# Side-chain replacements in an antibody Fv directed at a cupin domain

The target was a cupin domain-containing protein from Bacteroidota, and the sequence used may represent a single domain of it. The site combined β-strands with neighbouring loops, presenting hydrophobic side chains among several lysines and histidines.

Target sequence: MQIKIHDIEWKTGKVKGFLAKELLNLENGSLKLISAEPGNSYPMHTHPDKTEFAYVLEGHPQFKIGSSTYESSPGDCFIFPQKEHHAIINHTGGNCLMLIGAIKSV

The binder was an antibody Fv of 235 residues, with this starting sequence: VH: QVQLQQSGAEVKKPGESLKISCKGSGYDFTDYYNGWVRQMPGKGLEWMGIIDEWYDGERYSPSFQGQVTISADKSISTAYMQWSSLKASDTAMYYCARTDDWFDDFDDNDEFDESDIWGQGTMVTVSS VL: DIQMTQSPSTLSASVGDRVTITCRASQSVYYFVAWYQQKPGKAPKLLIYQAEDQDSGVPSRFSGSESGTEFTLTISSLQPDDFATYYCQQEFDEPYTFGQGTKLEIK

Folding the sequences together gives this model.
Amino acid sequence: MQIKIHDIEWKTGKVKGFLAKELLNLENGSLKLISAEPGNSYPMHTHPDKTEFAYVLEGHPQFKIGSSTYESSPGDCFIFPQKEHHAIINHTGGNCLMLIGAIKSV
Amino acid sequence: QVQLQQSGAEVKKPGESLKISCKGSGYDFTDYYNGWVRQMPGKGLEWMGIIDEWYDGERYSPSFQGQVTISADKSISTAYMQWSSLKASDTAMYYCARTDDWFDDFDDNDEFDESDIWGQGTMVTVSS
Amino acid sequence: DIQMTQSPSTLSASVGDRVTITCRASQSVYYFVAWYQQKPGKAPKLLIYQAEDQDSGVPSRFSGSESGTEFTLTISSLQPDDFATYYCQQEFDEPYTFGQGTKLEIK
Repeated sequence: MQIKIHDIEWKTGKVKGFLAKELLNLENGSLKLISAEPGNSYPMHTHPDKTEFAYVLEGHPQFKIGSSTYESSPGDCFIFPQKEHHAIINHTGGNCLMLIGAIKSV
Repeated sequence: QVQLQQSGAEVKKPGESLKISCKGSGYDFTDYYNGWVRQMPGKGLEWMGIIDEWYDGERYSPSFQGQVTISADKSISTAYMQWSSLKASDTAMYYCARTDDWFDDFDDNDEFDESDIWGQGTMVTVSS
Repeated sequence: DIQMTQSPSTLSASVGDRVTITCRASQSVYYFVAWYQQKPGKAPKLLIYQAEDQDSGVPSRFSGSESGTEFTLTISSLQPDDFATYYCQQEFDEPYTFGQGTKLEIK
């Protein structure tokens, strides 16, 4: 099965400036392409039933994970362990693009 | 019509137990979280906590941790706040409010439903 | 906990006046601040979310702005219906703390 990213529309969500394309949605996991527009942030939150990871494709988003803050570059990977608080911040003037995957605790 | 309907006013004595309710209607209860806000007479608003009823994950402001129990019954779209032993200082108006579930993911289902739906409030009076 | 320091506590003004109410966060909350209006005996009503976005149906005379950790609610020309108590709230990280409130009274 091939998934062609250009056949998937960008969707807006609850957090302004964060757009998503759902690539995979399986019973035990998911994969999304996420675009964070300039000047937008995803607030601190946690996932009680899954571990997420972010792979940076473009831009320099900042990640808050627990009490730590990380700058990033394309090619960096971040893990948001189950129940760990995290935020994603684009304070830059350009778009940030990342893959966000999840593995559910089943 | 989207609304939150809270249980009626309560007059209690110190040491008594109490459970108040907040029933949601006109929307999918499990798509949102329920938050609770206290307002003591003549005072400001205080955020008490929130419940993620899907995961059974209630979280509290540190100021209220261990003082109340937040719960929900999603089969009847109802959130609850419960005291095991009321104090006179628990005299206040209690509001429930629908809170977005920022925790689920980058979903596109709900642009306008920030904390803009509130219950009418439940007045709790605790006096000898 | 993130503290929201709101000022002034009480503000007296006349119909037609321009008023401003400020909140200062004890740390960065980015743009995750909401403003509420509350009238006696009523639940709070959302006016502004994400620092500057008006909720649906809110009159255009209500506006929000931010500078660093300082947030401002402005009412450009007071109407009789605007005399109420106003609260800011940060929505960046739990607990989602409120400011102390500003009572806006008729002069």

Binder residues carry the label VH or VL, and numbering runs sequentially along each chain. All structures were computed, and every effect on binding was a judgement drawn from a model's assessment of the interface, with nothing measured. Each step altered the incumbent, meaning the best design up to that point, and was compared with it.

## Step 1: Serine in place of VH Asp104 and leucine in place of VL Phe32

VH Asp104, in CDR-H3, only grazed target His47 and Lys50, whereas VL Phe32, in CDR-L1, rested against target Ser41 and Pro43. With serine and leucine in their respective places, interaction with the target was predicted to be disfavoured.

The variant could not be placed reliably on the target, so its contacts were unknown. Loss of an aromatic face against the proline was a plausible cause, but the effects of the two replacements could not be separated. Neither was kept.

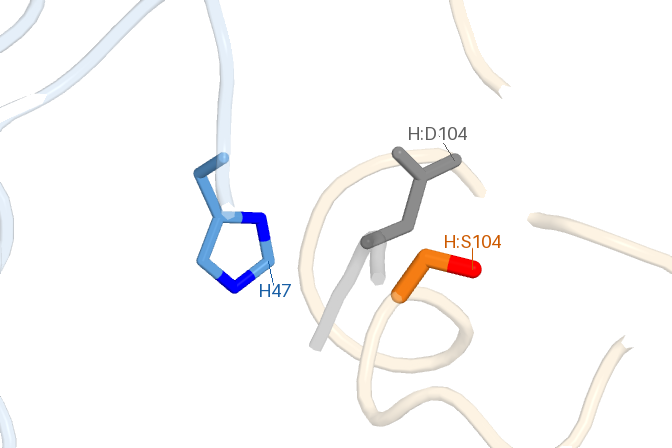
Serine in place of VH Asp104 near target His47, with the old side chain in gray, the new one in orange and the target residue in blue. The close-ups each come from a single predicted structure, whose polar contacts are dashed; some don't hold up in repeat predictions, and the text doesn't count them.

## Step 2: Aspartate in place of VH Tyr32

VH Tyr32, in CDR-H1, had no consistent contact with the target. Owing to its replacement by aspartate, the modelled interaction was undermined.

No dependable arrangement of the complex emerged, and direct contacts did not explain the loss. The tyrosine may have supported neighbouring loops, or another negative charge may have been unwelcome among already acidic CDRs. The starting design remained the incumbent.

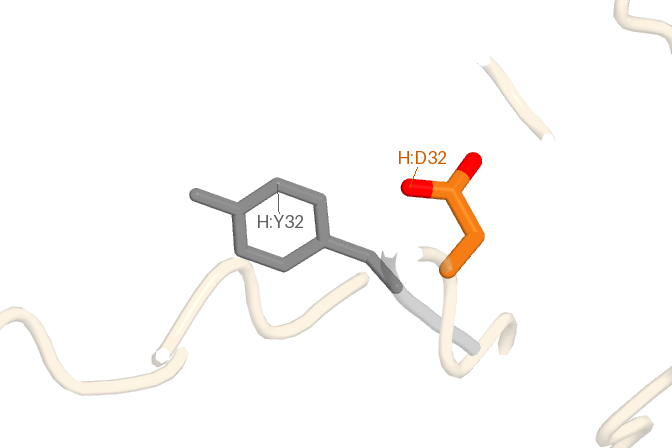
Aspartate in place of VH Tyr32, with the variant superimposed on the earlier design's pose and no target residue near enough to draw.

## Step 3: Serine in place of VH Phe103

The ring of VH Phe103, in CDR-H3, lay against target His45. For serine at this position, the model indicated improved binding.

The serine made only glancing contact with target His45, Thr46 and His47, so added packing did not account for the gain. A small polar residue may have fitted beside this polar loop more easily than a bulky phenyl group. The variant became the incumbent.

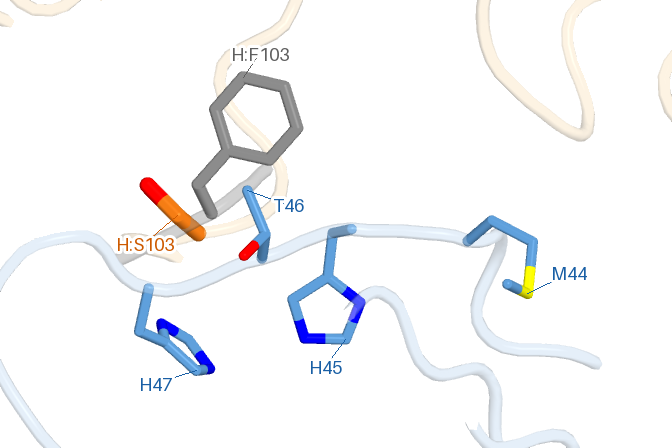
Serine in place of VH Phe103, beside target Met44, His45, Thr46 and His47.

## Step 4: Methionine in place of VL Phe32

VL Phe32, still seated against target Ser41 and Pro43, was changed to methionine. The prediction suggested that this rendered the binder far less potent at binding than the incumbent.

The model found no trustworthy placement for the variant. Methionine is hydrophobic but flexible and lacks a ring, which suggested that this position needed a flat, rigid surface. Aromatic faces commonly associate well with proline. The phenylalanine was retained.

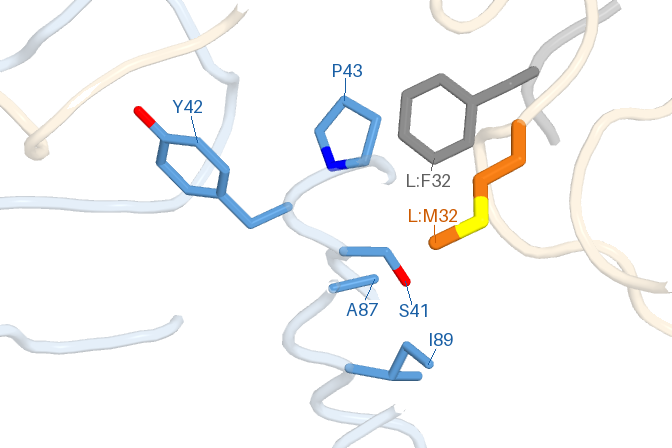
Methionine in place of VL Phe32, with target Ser41, Tyr42, Pro43, Ala87 and Ile89.

## Step 5: Asparagine in place of VH Asp101 and glutamate in place of VH Asp108

In the starting CDR-H3, VH Asp101 had formed a salt bridge with target Lys14, and VH Asp108 had leaned on target Lys11. In the incumbent, the first only brushed its lysine and the second had no stable partner. For the variant carrying asparagine and glutamate, the computed strength of binding grew.

VH Asn101 still only brushed target Lys14, and VH Glu108 just reached target Lys11. Such light contacts offered little explanation. Removing a charge from a very acidic loop may have helped, as may the longer reach of glutamate, but neither replacement was tested alone. Both were carried forward.

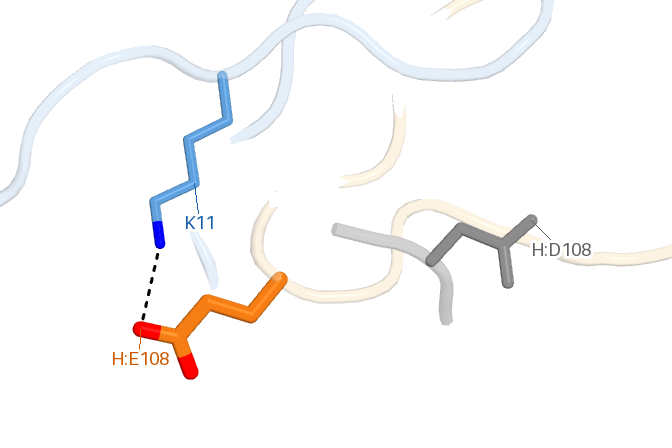
Glutamate in place of VH Asp108 near target Lys11, with the previous binder superimposed on the new pose.

## Step 6: Tryptophan in place of VL Phe32

The phenyl ring of VL Phe32, which covered target Ser41 and Pro43, was exchanged for the indole of tryptophan. When binding was examined, the result was a predicted gain over the incumbent.

The tryptophan kept the contact with target Pro43, extended to Val15, and formed hydrogen bonds with Ser41, including one to its backbone. Nearby, VL Tyr30 lost contact with target His91. Indole offers a broader aromatic face and an NH donor, a combination that probably suited this partly hydrophobic, partly polar patch. The replacement was adopted.

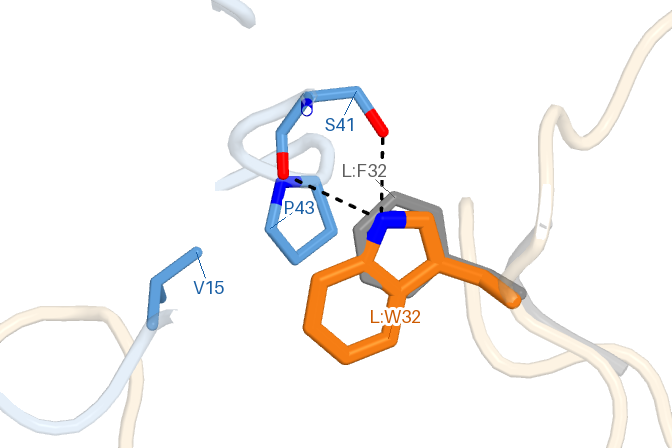
Tryptophan in place of VL Phe32, with target Val15, Ser41 and Pro43.

## Step 7: Glutamine in place of VL Phe92

VL Phe92, in CDR-L3, sat among target Pro43, Met44, Lys64, Ala87 and Ile89, and shared a main-chain hydrogen bond with Met44. With glutamine there, interaction with the target was expected to be strongly disfavoured.

Glutamine preserved the main-chain bond but packed only against target Pro43. The contacts of CDR-H3 also shifted. VH Trp102 traded a backbone hydrogen bond with target Tyr42 for one with His47, while target Lys50 gained a backbone hydrogen bond with VH Ser103 and a salt bridge with VH Asp104. These polar additions apparently could not repay the loss of hydrophobic packing, and the variant was discarded.

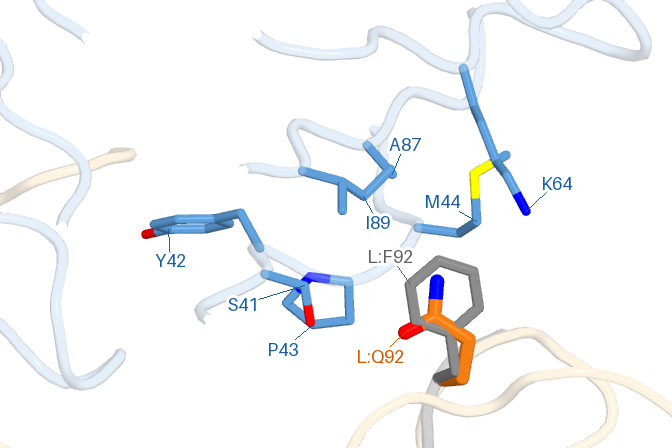
Glutamine in place of VL Phe92, among target residues including Pro43, Met44, Lys64, Ala87 and Ile89.

## Step 8: Serine in place of VL Trp32

VL Trp32 spanned target Val15 and Pro43 and was hydrogen-bonded to Ser41. As a result of its replacement by serine, the computed interaction was severely undermined.

The complex could no longer be modelled with confidence. Serine can form hydrogen bonds, but it is short and supplies little packing surface. Taken with the methionine result, this implied that neither polarity nor hydrophobicity sufficed here without a large ring. The tryptophan stayed.

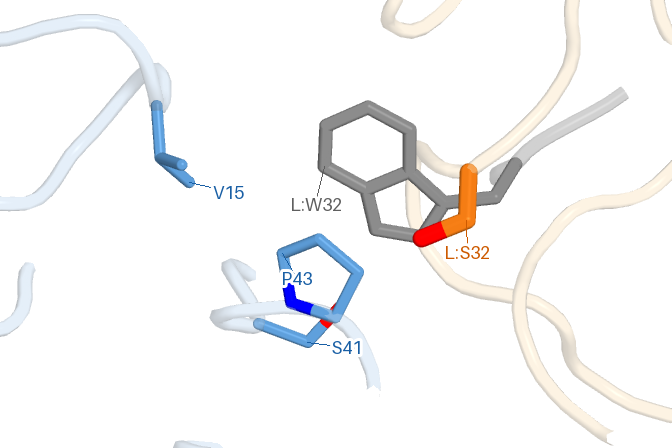
Serine in place of VL Trp32, with target Val15, Ser41 and Pro43.

## Step 9: Methionine in place of VL Tyr30

VL Tyr30, in CDR-L1, lay across target Ser41, Lys64 and Ile89 and formed a hydrogen bond with Gln62. For methionine, the model reported greatly impaired binding.

Methionine still touched target Ser41 and Ile89 but lost both Lys64 and Gln62. A new contact between VH Asp105 and target His47 did not compensate. Tyrosine probably served two purposes, with its ring lying along the lysine and its hydroxyl engaging the glutamine. The incumbent was unchanged.

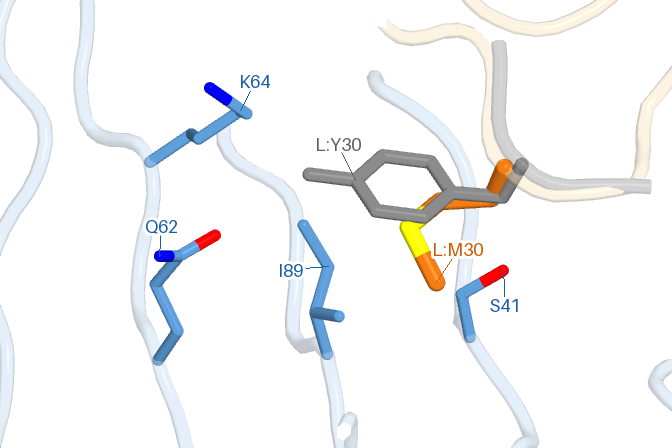
Methionine in place of VL Tyr30, with target Ser41, Gln62, Lys64 and Ile89.

## Step 10: Glutamate in place of VH Asp105

VH Asp105, in CDR-H3, had begun in a salt bridge with target Lys32 but now lay near the like charge of target Glu52. By prediction, glutamate left the binder about as potent at binding as the incumbent.

The longer side chain packed against target Tyr42, His45 and His47 and formed hydrogen bonds with both histidines. VH Phe106 also gained a backbone hydrogen bond with target Lys32. However, the new carboxylate remained close to target Glu52, and VH Glu108 now approached target Glu22. Repulsion may have cancelled the benefit of the added contacts. The aspartate was kept.

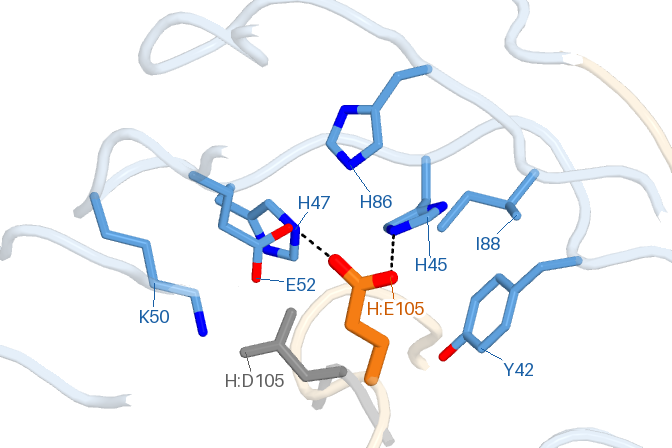
Glutamate in place of VH Asp105, among target residues including Tyr42, His45, His47 and Glu52.

## Step 11: Glutamate in place of VH Asp31 and methionine in place of VL Tyr30

VH Asp31, in CDR-H1, made a backbone hydrogen bond with target Lys14, while VL Tyr30 engaged target Ser41, Gln62, Lys64 and Ile89. For the variant with glutamate and methionine, the predicted strength of binding shrank sharply.

VH Glu31 scarcely reached target Lys14, VL Met30 again touched only target Ser41 and Ile89, and VL Phe92 lost target Ala87. The methionine alone had caused a large loss in step 9 and was probably sufficient here. The glutamate provided no rescue, although its own effect remained unknown. Both were dropped.

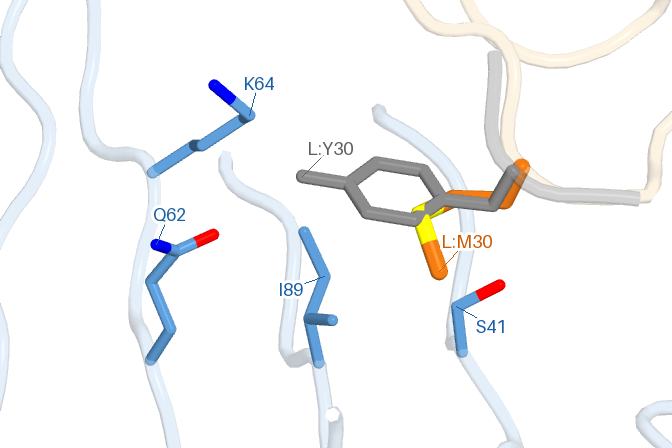
Methionine in place of VL Tyr30 in the double variant, with target Ser41, Gln62, Lys64 and Ile89.

## Step 12: Tyrosine in place of VH Gly57

VH Gly57, in CDR-H2, had no side chain and no lasting contact with the target. Examination of the tyrosine variant showed a gain in modelled binding over the incumbent.

The new ring settled against target Pro48 and Lys83, and VH Arg59 came into contact with target Thr46. The gain probably arose from enlarging the interface without giving up an existing side chain, once more by laying an aromatic ring against a proline and a lysine. This variant became the incumbent.

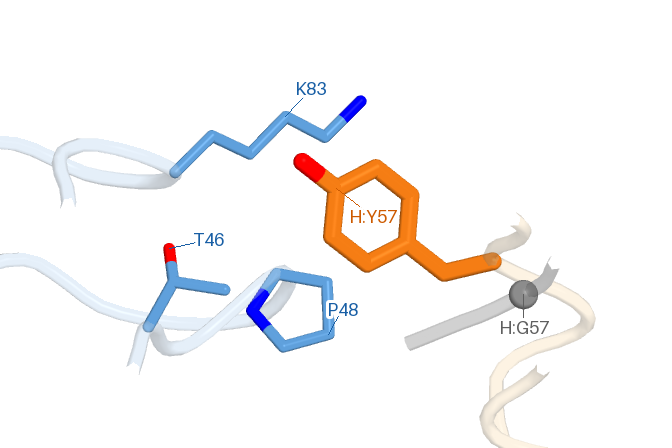
Tyrosine in place of VH Gly57, with target Thr46, Pro48 and Lys83.

## Step 13: Histidine in place of VH Tyr55

VH Tyr55, also in CDR-H2, rested on target Pro48 and Asp49 and was hydrogen-bonded to the latter. With histidine in its place, the interaction was predicted to be essentially unaffected.

Histidine reproduced both the packing and the hydrogen bond, although VH Trp102 lost its packing against target Tyr42. A smaller polar ring seemed able to do the same work. With no advantage shown, the tyrosine remained.

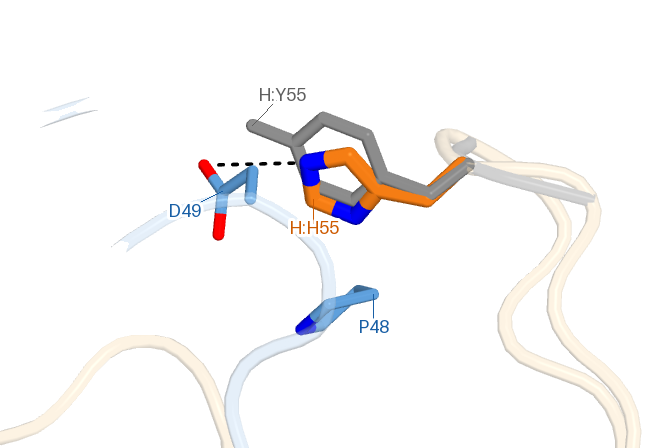
Histidine in place of VH Tyr55, with target Pro48 and Asp49.

## Step 14: Leucine in place of VL Gln54

VL Gln54, in CDR-L2, had no regular partner on the target. After its replacement by leucine, the modelled interaction was largely undisturbed.

Leucine found no partner either, so the change in polarity presumably fell outside the interface. It was not carried forward.

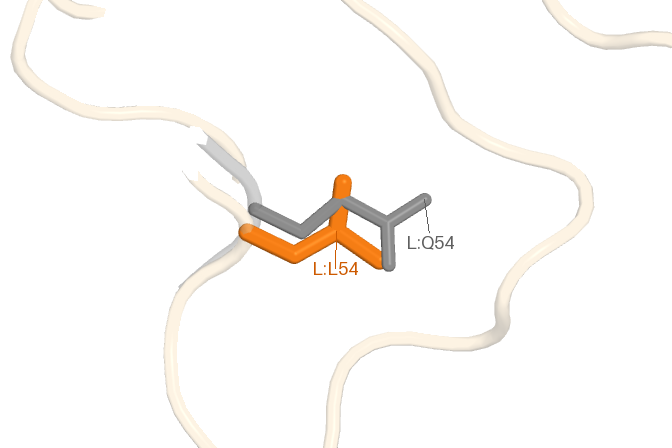
Leucine in place of VL Gln54, with no target residue close enough to be shown.

## Step 15: Glutamate in place of VH Asp105 and asparagine in place of VH Asp110

In this incumbent, VH Asp105 had no persistent target contact, and VH Asp110, farther along CDR-H3, only skimmed target Thr12. For glutamate and asparagine together, the model indicated practically unaltered binding.

VH Glu105 reached target Tyr42 but again lay near Glu52, and VH Asn110 still skimmed target Thr12. Meanwhile, VH Trp102 lost its packing against target Tyr42. Small gains and losses may have balanced, in keeping with step 10. Neither replacement was adopted.

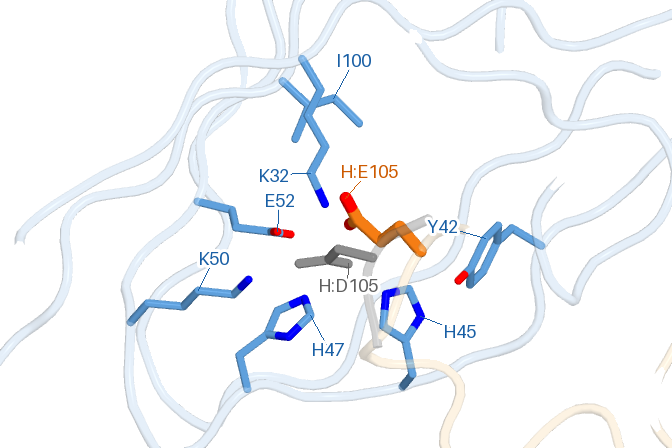
Glutamate in place of VH Asp105 in the double variant, among target residues including Lys32, Tyr42, His45, His47 and Glu52.

## The resulting design and the preferences of the target

The best design overall was the one made in step 12: VH: QVQLQQSGAEVKKPGESLKISCKGSGYDFTDYYNGWVRQMPGKGLEWMGIIDEWYDYERYSPSFQGQVTISADKSISTAYMQWSSLKASDTAMYYCARTDNWSDDFDENDEFDESDIWGQGTMVTVSS VL: DIQMTQSPSTLSASVGDRVTITCRASQSVYYWVAWYQQKPGKAPKLLIYQAEDQDSGVPSRFSGSESGTEFTLTISSLQPDDFATYYCQQEFDEPYTFGQGTKLEIK

It carried VH Tyr57, Asn101, Ser103 and Glu108, together with VL Trp32. Its predicted binding was far better than that of the starting design, and its interface was modelled with confidence.

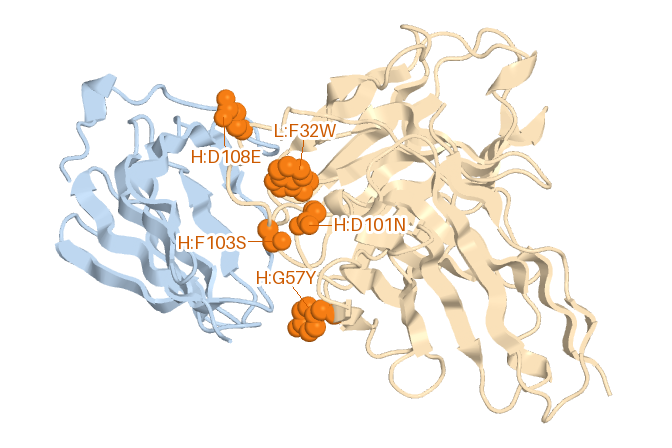
The whole final complex, with the target in pale blue, the binder in pale orange and the side chains that differ from the start as orange spheres.

The predictions chiefly favoured three aromatic side chains on VL. Position 32 did best with tryptophan against target Val15, Ser41 and Pro43. Position 30 favoured tyrosine, which packed on target Lys64 and Ile89 while bonding to Gln62, and position 92 favoured phenylalanine in the patch around target Pro43, Met44, Ala87 and Ile89.

On VH, they favoured tyrosine at 57 and a hydrogen-bonding ring, either tyrosine or histidine, at 55, both beside target Pro48. The small serine was preferred to phenylalanine at 103, and Asn101 and Glu108 were supported only as a pair. VH Trp102 packed extensively around target Val15, Tyr42 and Pro43, as did VH Phe106 around target Phe18, Ala20 and Ile34, although neither was tested by replacement.

The predictions argued most strongly against exchanging the three VL rings for flexible or small side chains. They also disfavoured aspartate at VH position 32, despite its lack of a steady contact, and gave no reward for extending an acidic side chain near target Glu52.